# Mutations in a minibinder against prolyl tripeptidyl peptidase

The target is prolyl tripeptidyl peptidase from Actinomycetes.

Target sequence: MHGWVVLPEGEGPHPVVLVIHGGPYAAYGVHLFDEAQVYADAGYAVLLCNPRGAAGYGQEHGRVIKERMGTVDMHDVLDFLDGAIAAHDTIDGSRAGIMGGSYGGYLTAWTIAHEHRFQGAIVERGFLDPELFTGTSDIGTFFGEEYTGHDEETRRAQSPQAFAHQVRTPTLVVHSEDDLRCPLSQAERYHLALVRSGVETEMLVFPGEDHELSRSGRPRHRVQRFEAILDWWARHLPVDGGGR

Starting binder sequence: MRRLSREEARARRRALRERQQEFLAEVARDFPGVDPENLNLNEVYAAKGEEAVARIAAPLAALYRPGTIIFIDLASGRIFQLDPERRRFVRIR

Backbone model:
Amino acid sequence: MHGWVVLPEGEGPHPVVLVIHGGPYAAYGVHLFDEAQVYADAGYAVLLCNPRGAAGYGQEHGRVIKERMGTVDMHDVLDFLDGAIAAHDTIDGSRAGIMGGSYGGYLTAWTIAHEHRFQGAIVERGFLDPELFTGTSDIGTFFGEEYTGHDEETRRAQSPQAFAHQVRTPTLVVHSEDDLRCPLSQAERYHLALVRSGVETEMLVFPGEDHELSRSGRPRHRVQRFEAILDWWARHLPVDGGGR
Amino acid sequence: MRRLSREEARARRRALRERQQEFLAEVARDFPGVDPENLNLNEVYAAKGEEAVARIAAPLAALYRPGTIIFIDLASGRIFQLDPERRRFVRIR
């Protein structure tokens, strides 16, 4: 397992944010480092990792996690977090957050149902309920059935929605109104489940945006997204004596 | 921490797009048979090792503060840090 660390200015130790991404794109390095620098400028050590099987919707890239989402992929991100903390004494593992979008939103939501070490989480445009996804997403029959299985029990076993009652982590849910890839109903159902579990949670919905808000959305919405993310981290993962 | 002006932010985004095209062209030349639009930097390291990571450092050094970007390989225990003077990632552990 390997990945990237973007460090803030200052001596540390710094609170840490694990950012889960699932894309194999070359822009991954440049675009994601630019986003990571926003969080690092606010005083966070940023961990960027790409777990096994997270390489998109292709058969070869996703084969490791086919019908087994939330297994090796979750272990990979947690192993990277632990390895980074051990490798760099400027990273404060006792102040840790987790976030991700799309598949990274899936893995964020899955991980916080089974791991309680994080002080906060942000689930963006996530794939959260495989059972509902098949009938509602523009890729539902191909992705939902091929990756999470054809039978209800197999899909439920991989469902962040089905385990949302186990979440204890304060969670921000971020979504676009017109997302046809991961429909808004995914976020709405997940947020409701968190509310019913008594977890501190907020939901932010961007009108008129789709799955690609962070990359190609309206400039005002992209700024508002960063402001909301940084406000959430300031509340749940405060920076002491370092950056902002 | 220094906040970016509006003009600085626009210039940085233009520079990022230009660097992205240069990065993709360099990858396509240096890694034949790899689809540059689907390239994963972690896969570049796995396929080509430390030298491949070093080759991506020049576009990164132009865009980010050197020394703030670290690459960790857990399997080997190796840690690499961006070196602005050498314009490459260097092993530090």
């Amino acid at each position: 397992m390997h990945g990237w660390v973007v460090l803030p200015e200052g001596e540390g130790p710094h609170p840490v944010v694990l950012v889960i991404h699932g894309g194999p794109y070359a822009a991954y390095g440049v675009h994601l480092f630019d986003e990571a620098q926003v969080y690092a400028d606010a005083g966070y050590a940023v961990l960027l990792c790409n777990p096994r099987g997270a390489a998109g919707y292709g058969q070869e890239h996703g084969r490791v996690i086919k019908e087994r989402m939330g297994t090796v992929d979750m272990h990979d991100v947690l192993d990277f977090l632990d390895g980074a903390i051990a490798a760099h004494d400027t990273i404060d593992g006792s102040r840790a957050g987790i976030m991700g979008g799309s598949y990274g939103g899936y893995l964020t939501a899955w991980t916080i149902a089974h791991e309680h070490r994080f002080q906060g989480a942000i689930v963006e445009r996530g794939f959260l309920d495989p059972e509902l996804f098949t009938g509602t997403s523009d890729i539902g029959t191909f992705f939902g059935e091929e990756y999470t299985g054809h039978d209800e029990e197999t899909r439920r076993a991989q469902s962040p929605q089905a385990f949302a009652h186990q979440v204890r982590t304060p969670t921000l849910v971020v979504h676009s109104e017109d997302d046809l890839r991961c429909p808004l109903s995914q976020a709405e159902r997940y947020h409701l489940a968190l509310v019913r579990s008594g977890v501190e949670t907020e939901m932010l919905v961007f009108p008129g945006e789709d799955h690609e808000l962070s990359r190609s959305g309206r400039p005002r919405h992209r700024v508002q997204r960063f402001e909301a993310i940084l406000d959430w981290w300031a509340r749940h993962l405060p920076v002491d004596g370092g950056g902002r | 921490m220094r906040r970016l002006s509006r003009e600085e932010a626009r210039a940085r985004r233009r520079a990022l797009r230009e660097r992205q095209q240069e990065f993709l062209a360099e990858v396509a030349r240096d890694f034949p048979g790899v689809d540059p639009e689907n390239l994963n930097l972690n896969e570049v390291y796995a396929a080509k090792g430390e030298e491949a990571v070093a080759r991506i450092a020049a576009p990164l050094a132009a865009l980010y503060r050197p020394g703030t970007i670290i690459f960790i390989d857990l399997a080997s225990g190796r840690i690499f840090q961006l070196d602005p003077e050498r314009r490459r990632f260097v092993r530090i552990r």

Every structure and binding outcome described here is predicted by computation, not measured.

## N40D+I72M+L82F

N40D+I72M+L82F is expected to help relative to the starting binder, our initial reference. Position 72 lies in the binder's first strand, which pairs with a target strand. Methionine keeps the backbone hydrogen bond to target G3 and the contacts with V5 and A84, and also reaches F80, plausibly because it is longer and more flexible. Binder D40 only grazes the target, and F82 has no stable contact. The binder also shifts, so no single mutation can take the credit. This mutant becomes the reference.

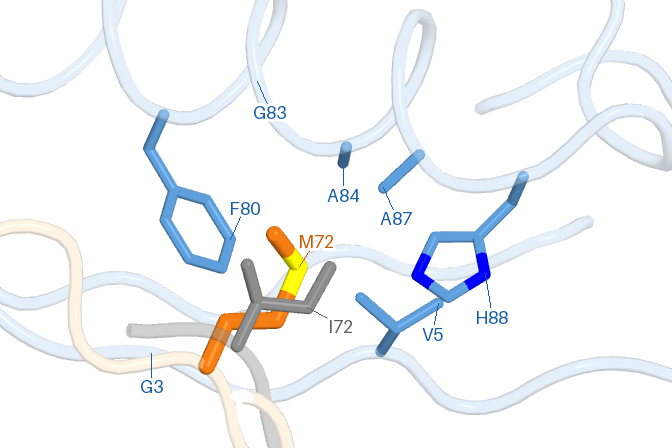
I72M, with the old side chain in gray, the new in orange, and target residues including V5, F80 and A84 in blue. Here and below, any dashes link polar atoms that lie close in one sampled model; some don't hold up in repeat predictions, and the text doesn't count them.

## E43N+L60F+I69N

This combination is expected to hurt badly, and yields no reliable binding pose. In the reference, binder E43 is peripheral, but L60 in the third helix rests against target V30, L32 and F33, and strand residue I69 also meets F33. A bulkier ring may crowd this hydrophobic patch, and a polar asparagine may suit it poorly, though neither idea can be checked without a pose.

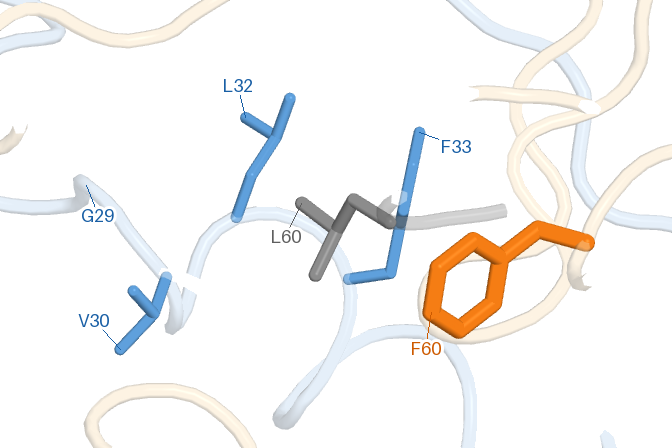
L60F, overlaid on the earlier pose, with target G29, V30, L32 and F33.

## G67I

On its own, G67I is expected to help. The glycine, in the loop before the binder's first strand, only brushes target L7. Isoleucine reaches target V6 and Q37, while neighboring binder P66 gains contact with target E9. The branched hydrophobic side chain probably covers surface that glycine leaves bare, outweighing a lost contact between binder L41 and target Y25. I67 joins the reference.

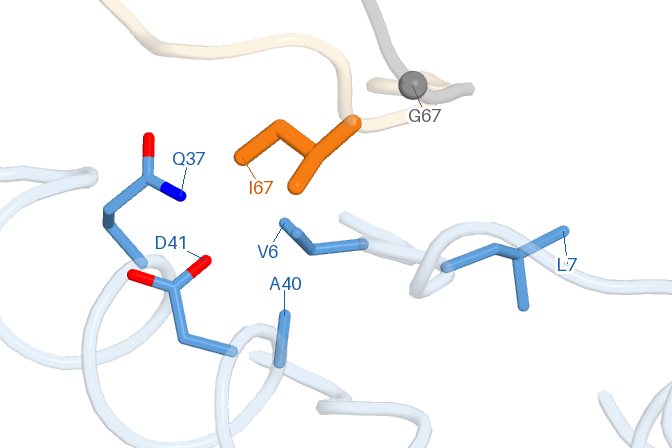
G67I beside target V6, L7, Q37, A40 and D41.

## L39R+Y64M+I69V

Together, these mutations are expected to hurt considerably. Binder loop residue Y64 lies against target F33, D34 and Q37 and hydrogen bonds to D34. Methionine keeps nonpolar contact in the area but cannot replace the hydroxyl. The shorter V69 retains target W4 and loses F33, while binder position 39 stays marginal. Either loss could matter, and the mutant is dropped.

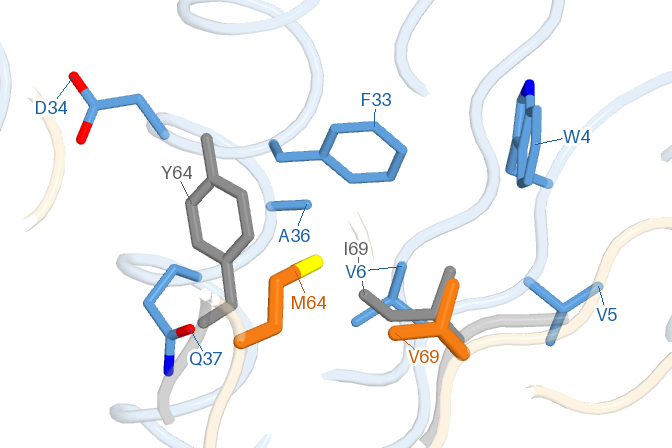
Y64M+I69V among target residues including W4, F33, D34 and Q37.

## Q20W+L39M+T68L

Q20W+L39M+T68L is also expected to hurt a great deal. In the binder's first helix, Q20 touches target V30, whereas tryptophan spreads across Y25, A26, G29, V30 and F33 and hydrogen bonds to the A26 backbone. M39 remains peripheral. The binder moves, however: position 68 swaps its backbone partner from target L7 to V5, and binder V53 and A57 leave target W4. The added surface apparently fails to make up for the altered strand pairing.

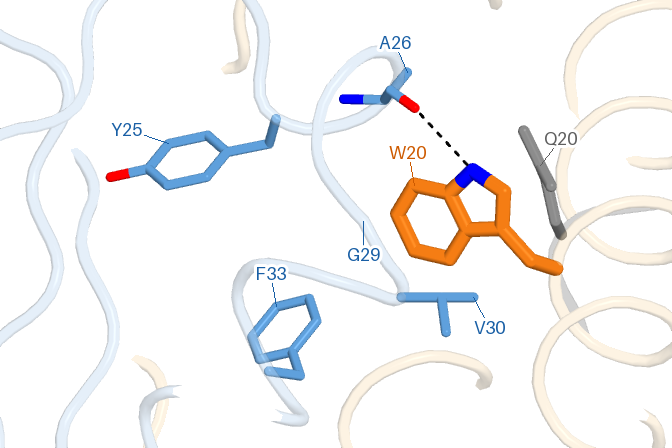
Q20W, with the old binder overlaid on the new pose, near target Y25, A26, G29, V30 and F33.

## L16G+E37R+A61Y

Here the mutations are expected to hurt severely. Binder L16 and A61 lose faint contacts with target D34 and F33, respectively, and position 37 has no stable partner before or after. These small differences do not explain the result. Glycine may weaken the binder's first helix, or tyrosine may fit poorly in its third.

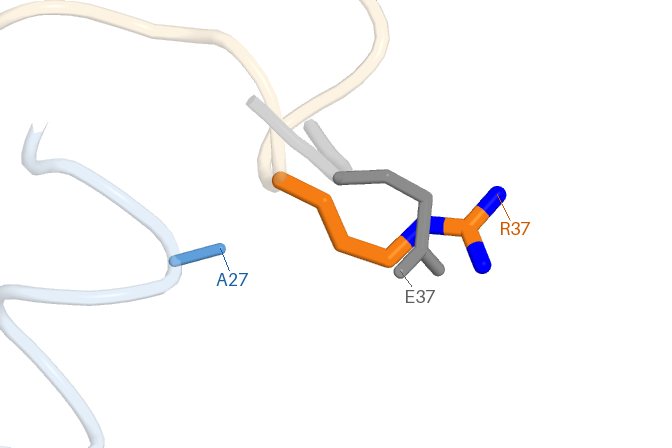
E37R near target A27, with the old binder overlaid on the new pose.

## L16M+E37K+Y45L

This mutant is expected to hurt. In the binder's second helix, leucine preserves the contact Y45 makes with target H2. Binder M16 loses a weak touch on target D34, and K37 just reaches A26. An aromatic ring may suit the histidine better, but the contacts offer no clear cause.

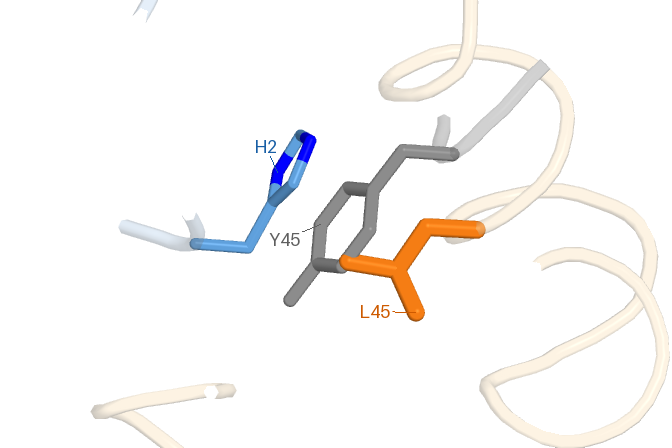
Y45L next to target H2.

## P59R

P59R alone is expected to hurt heavily. Neither residue at this position in the binder's third helix has a lasting target contact, yet binder I69 loses target F33. The effect is presumably indirect, with proline perhaps shaping the helix that sits beside the hydrophobic patch.

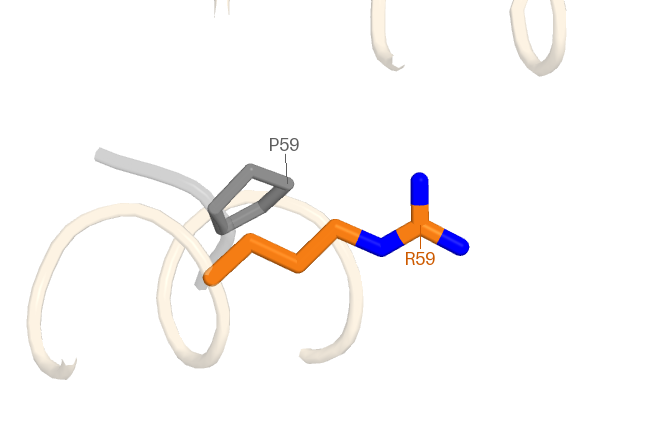
P59R, with no target residue close enough to draw.

## Q20K+L24R+A75E

Q20K+L24R+A75E is expected to help. Binder K20 keeps the contact with target V30 and adds a hydrogen bond to H31 and a salt bridge to D34. One helical turn away, R24 reaches V30, which leucine does not. Both side chains offer a long nonpolar stem with a positive tip, a plausible match for a valine near an acidic residue. Binder E75, like alanine, only skims target M1. The individual contributions are unresolved, and all three mutations enter the reference.

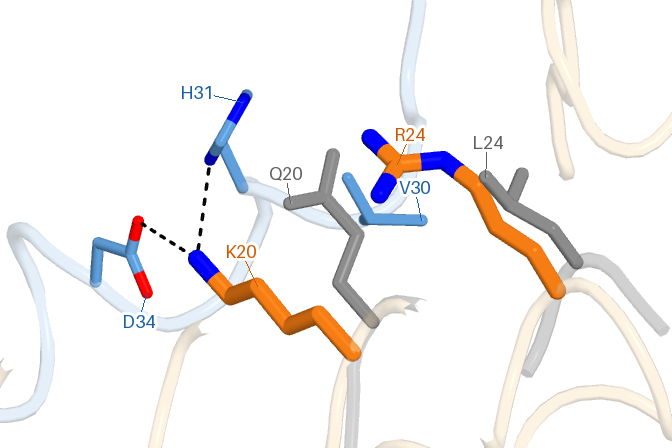
Q20K+L24R by target V30, H31 and D34, with the old binder overlaid on the new pose.

## D40Y

By itself, D40Y is expected to hurt substantially. The binder's loop aspartate hardly meets target A26, while tyrosine settles against A27, A55 and G56, and binder L39 gains a backbone hydrogen bond to target Y28. Meanwhile, binder K20 loses its bond to target H31, V53 leaves target W4, and P66 leaves target E9. The ring seems to win local contacts at the expense of the wider fit.

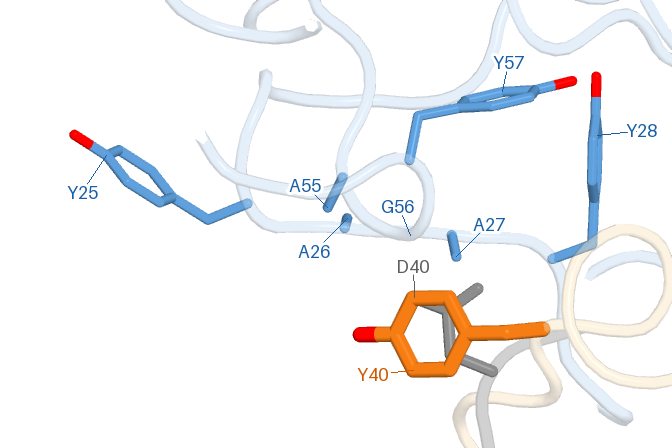
D40Y with target residues including A27, Y28, A55 and G56.

## A57N+E75K+F89L

The three mutations are expected to hurt markedly. Binder N57 and L89 both still touch target W4, and position 75 remains marginal. However, binder V53 loses W4, and the hydrogen bonds from binder Y64 to target V30 and from binder R65 to target Q37 disappear. A polar residue and a smaller hydrophobic one may enclose the tryptophan less well, though the charge reversal could also contribute.

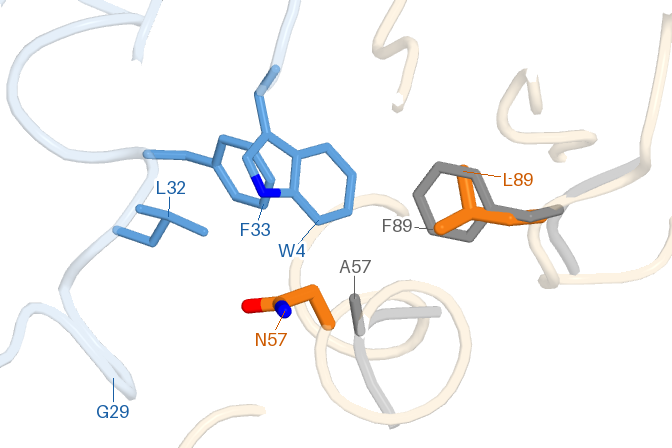
A57N+F89L around target W4, with G29, L32 and F33.

## R65K+M72I+R93Y

R65K+M72I+R93Y is expected to hurt sharply. Binder K65 lacks the backbone hydrogen bond that R65 makes with target Q37, and Y93 loses a slight touch on target A87. I72 keeps all of methionine's partners, including target F80, so reaching F80 does not require methionine. The lost bond is a possible cause, but the contacts explain little of so large a drop.

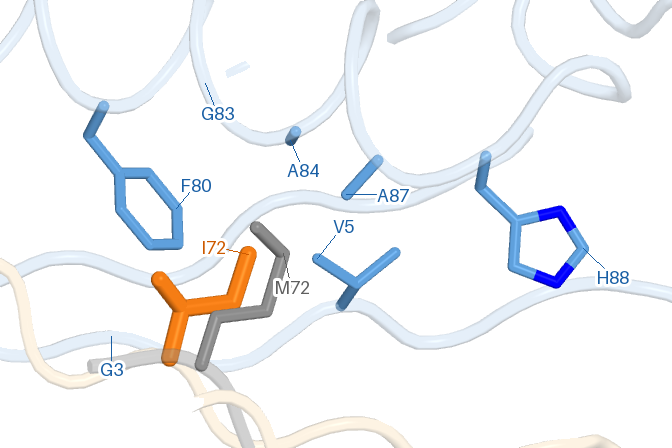
M72I with target residues including G3, V5, F80 and A84.

## K20Y+I67V+M72K

These mutations are expected to hurt greatly, and the pose moves. Binder Y20 keeps target V30 but gives up the polar links to H31 and D34. V67 retains target V6 but trades Q37 and A40 for W4. K72 leaves the hydrophobic site, forming salt bridges with target D76 and D79 close to the like-charged R52, and its backbone pairs with M1 instead of G3. Binder I70 also loses target L7 and H88. The new salt bridges apparently cannot offset a displaced strand.

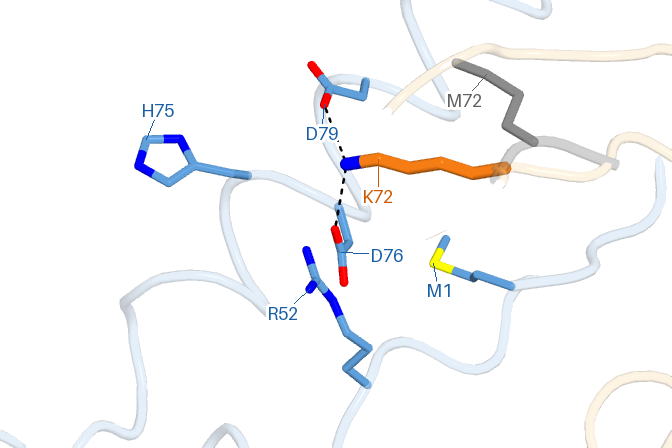
M72K near target M1, R52, D76 and D79, with the old binder overlaid on the new pose.

## A61M

The single mutation A61M is expected to hurt a lot. Methionine makes firm contact with target F33, which alanine only grazes. In exchange, binder L60 loses F33, A57 loses target W4, and K20 loses its bond to target H31. The larger side chain probably competes with its neighbors for limited space.

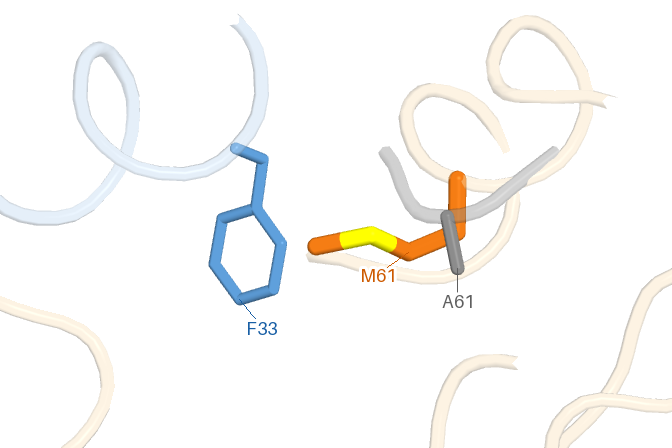
A61M beside target F33.

## R24Y

Replacing R24 with tyrosine is expected to hurt strongly. Both residues contact target V30, but the binder shifts: K20 loses its bond to target H31, and V53 and A57 leave target W4. New contacts from binder D40 and L41 do not compensate. Arginine's flexibility or charge may seat the first helix better than a rigid ring does.

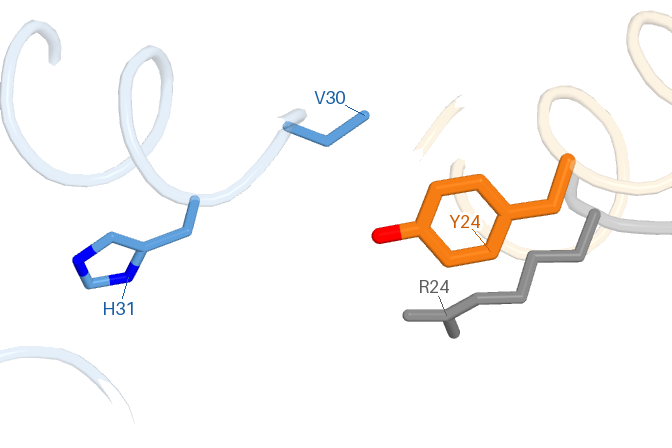
R24Y with target V30 and H31.

## I67G

Reverting I67 to glycine is expected to hurt by a wide margin. The isoleucine, which by now touches target V6, Q37 and A40, gives way to a residue with no stable contact. Binder R65 gains a salt bridge with target E9 but loses its bond to Q37, and binder P66 and K20 also lose contacts. This supports the idea that I67 anchors the loop.

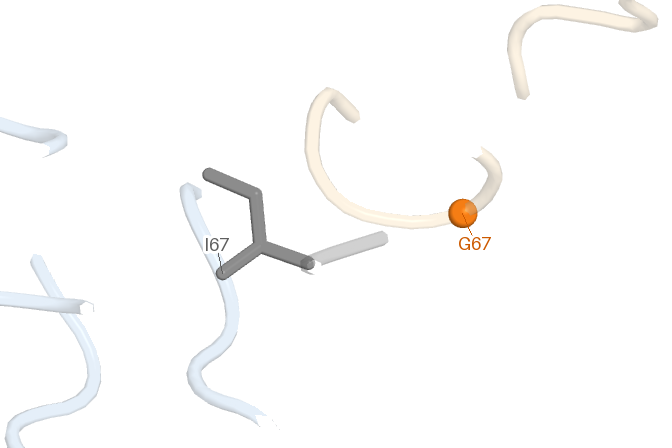
I67G, with the old binder overlaid on the new pose and no target residue close enough to draw.

## L16V+L39Q+I70K

This set is expected to hurt badly, leaving no dependable pose. Binder L16 and L39 are peripheral in the reference, whereas I70 pairs its backbone with target V5 and nestles among V5, L7 and H88. A charge in this largely nonpolar site is the likeliest problem, although it is not tested alone.

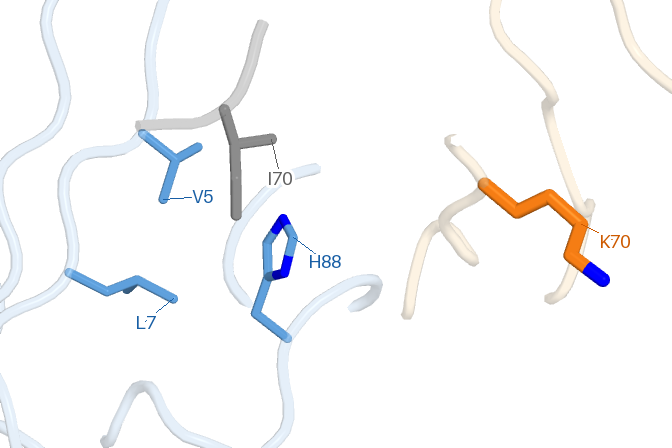
I70K, overlaid on the earlier pose, with target V5, L7 and H88.

## The best design and what the target favors

The best design carries Q20K+L24R+N40D+G67I+I72M+A75E+L82F. It is predicted to bind far better than the starting binder, with a confidently modelled interface.

Final binder sequence: MRRLSREEARARRRALRERKQEFRAEVARDFPGVDPENLDLNEVYAAKGEEAVARIAAPLAALYRPITIIFMDLESGRIFQFDPERRRFVRIR

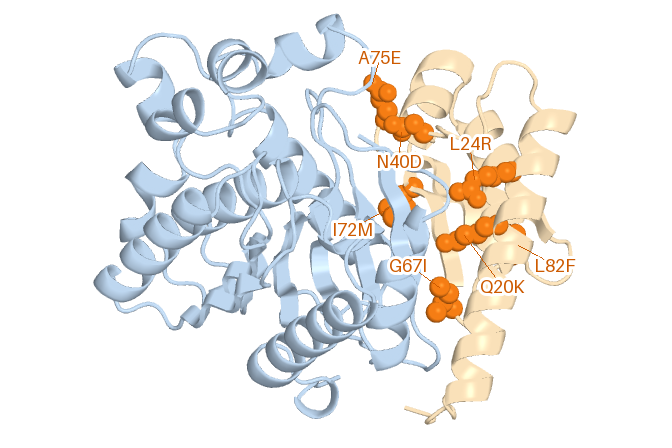
The final complex, with the target in pale blue, the binder in pale orange and the mutated side chains as orange spheres.

The predictions favor a binder strand whose residues 68, 70, 72 and 74 pair by backbone hydrogen bonds with target L7, V5, G3 and M1. Hydrophobic side chains suit it: I70 and M72 face target V5 and nearby residues, while I69 and F71 meet target W4. Binder V53, A57 and F89 complete the nonpolar surroundings of W4, and L60 covers target V30 and F33.

In the preceding loop, the best-supported preference is isoleucine over glycine at binder position 67, against target V6, Q37 and A40. Binder Y64 offers both a ring for target F33 and a hydroxyl for D34. On the first helix, long basic residues at 20 and 24 are favored beside target V30, with K20 reaching H31 and D34.

The predictions argue against more bulk at binder positions 40 and 61, tyrosine at 24, and replacing P59 with arginine. Polar or charged residues at 57, 69, 70 and 72 also look unfavorable, though they appear only in combined mutants. Extra contacts are not expected to help when they disturb the strand pairing or the packing around target W4 and F33.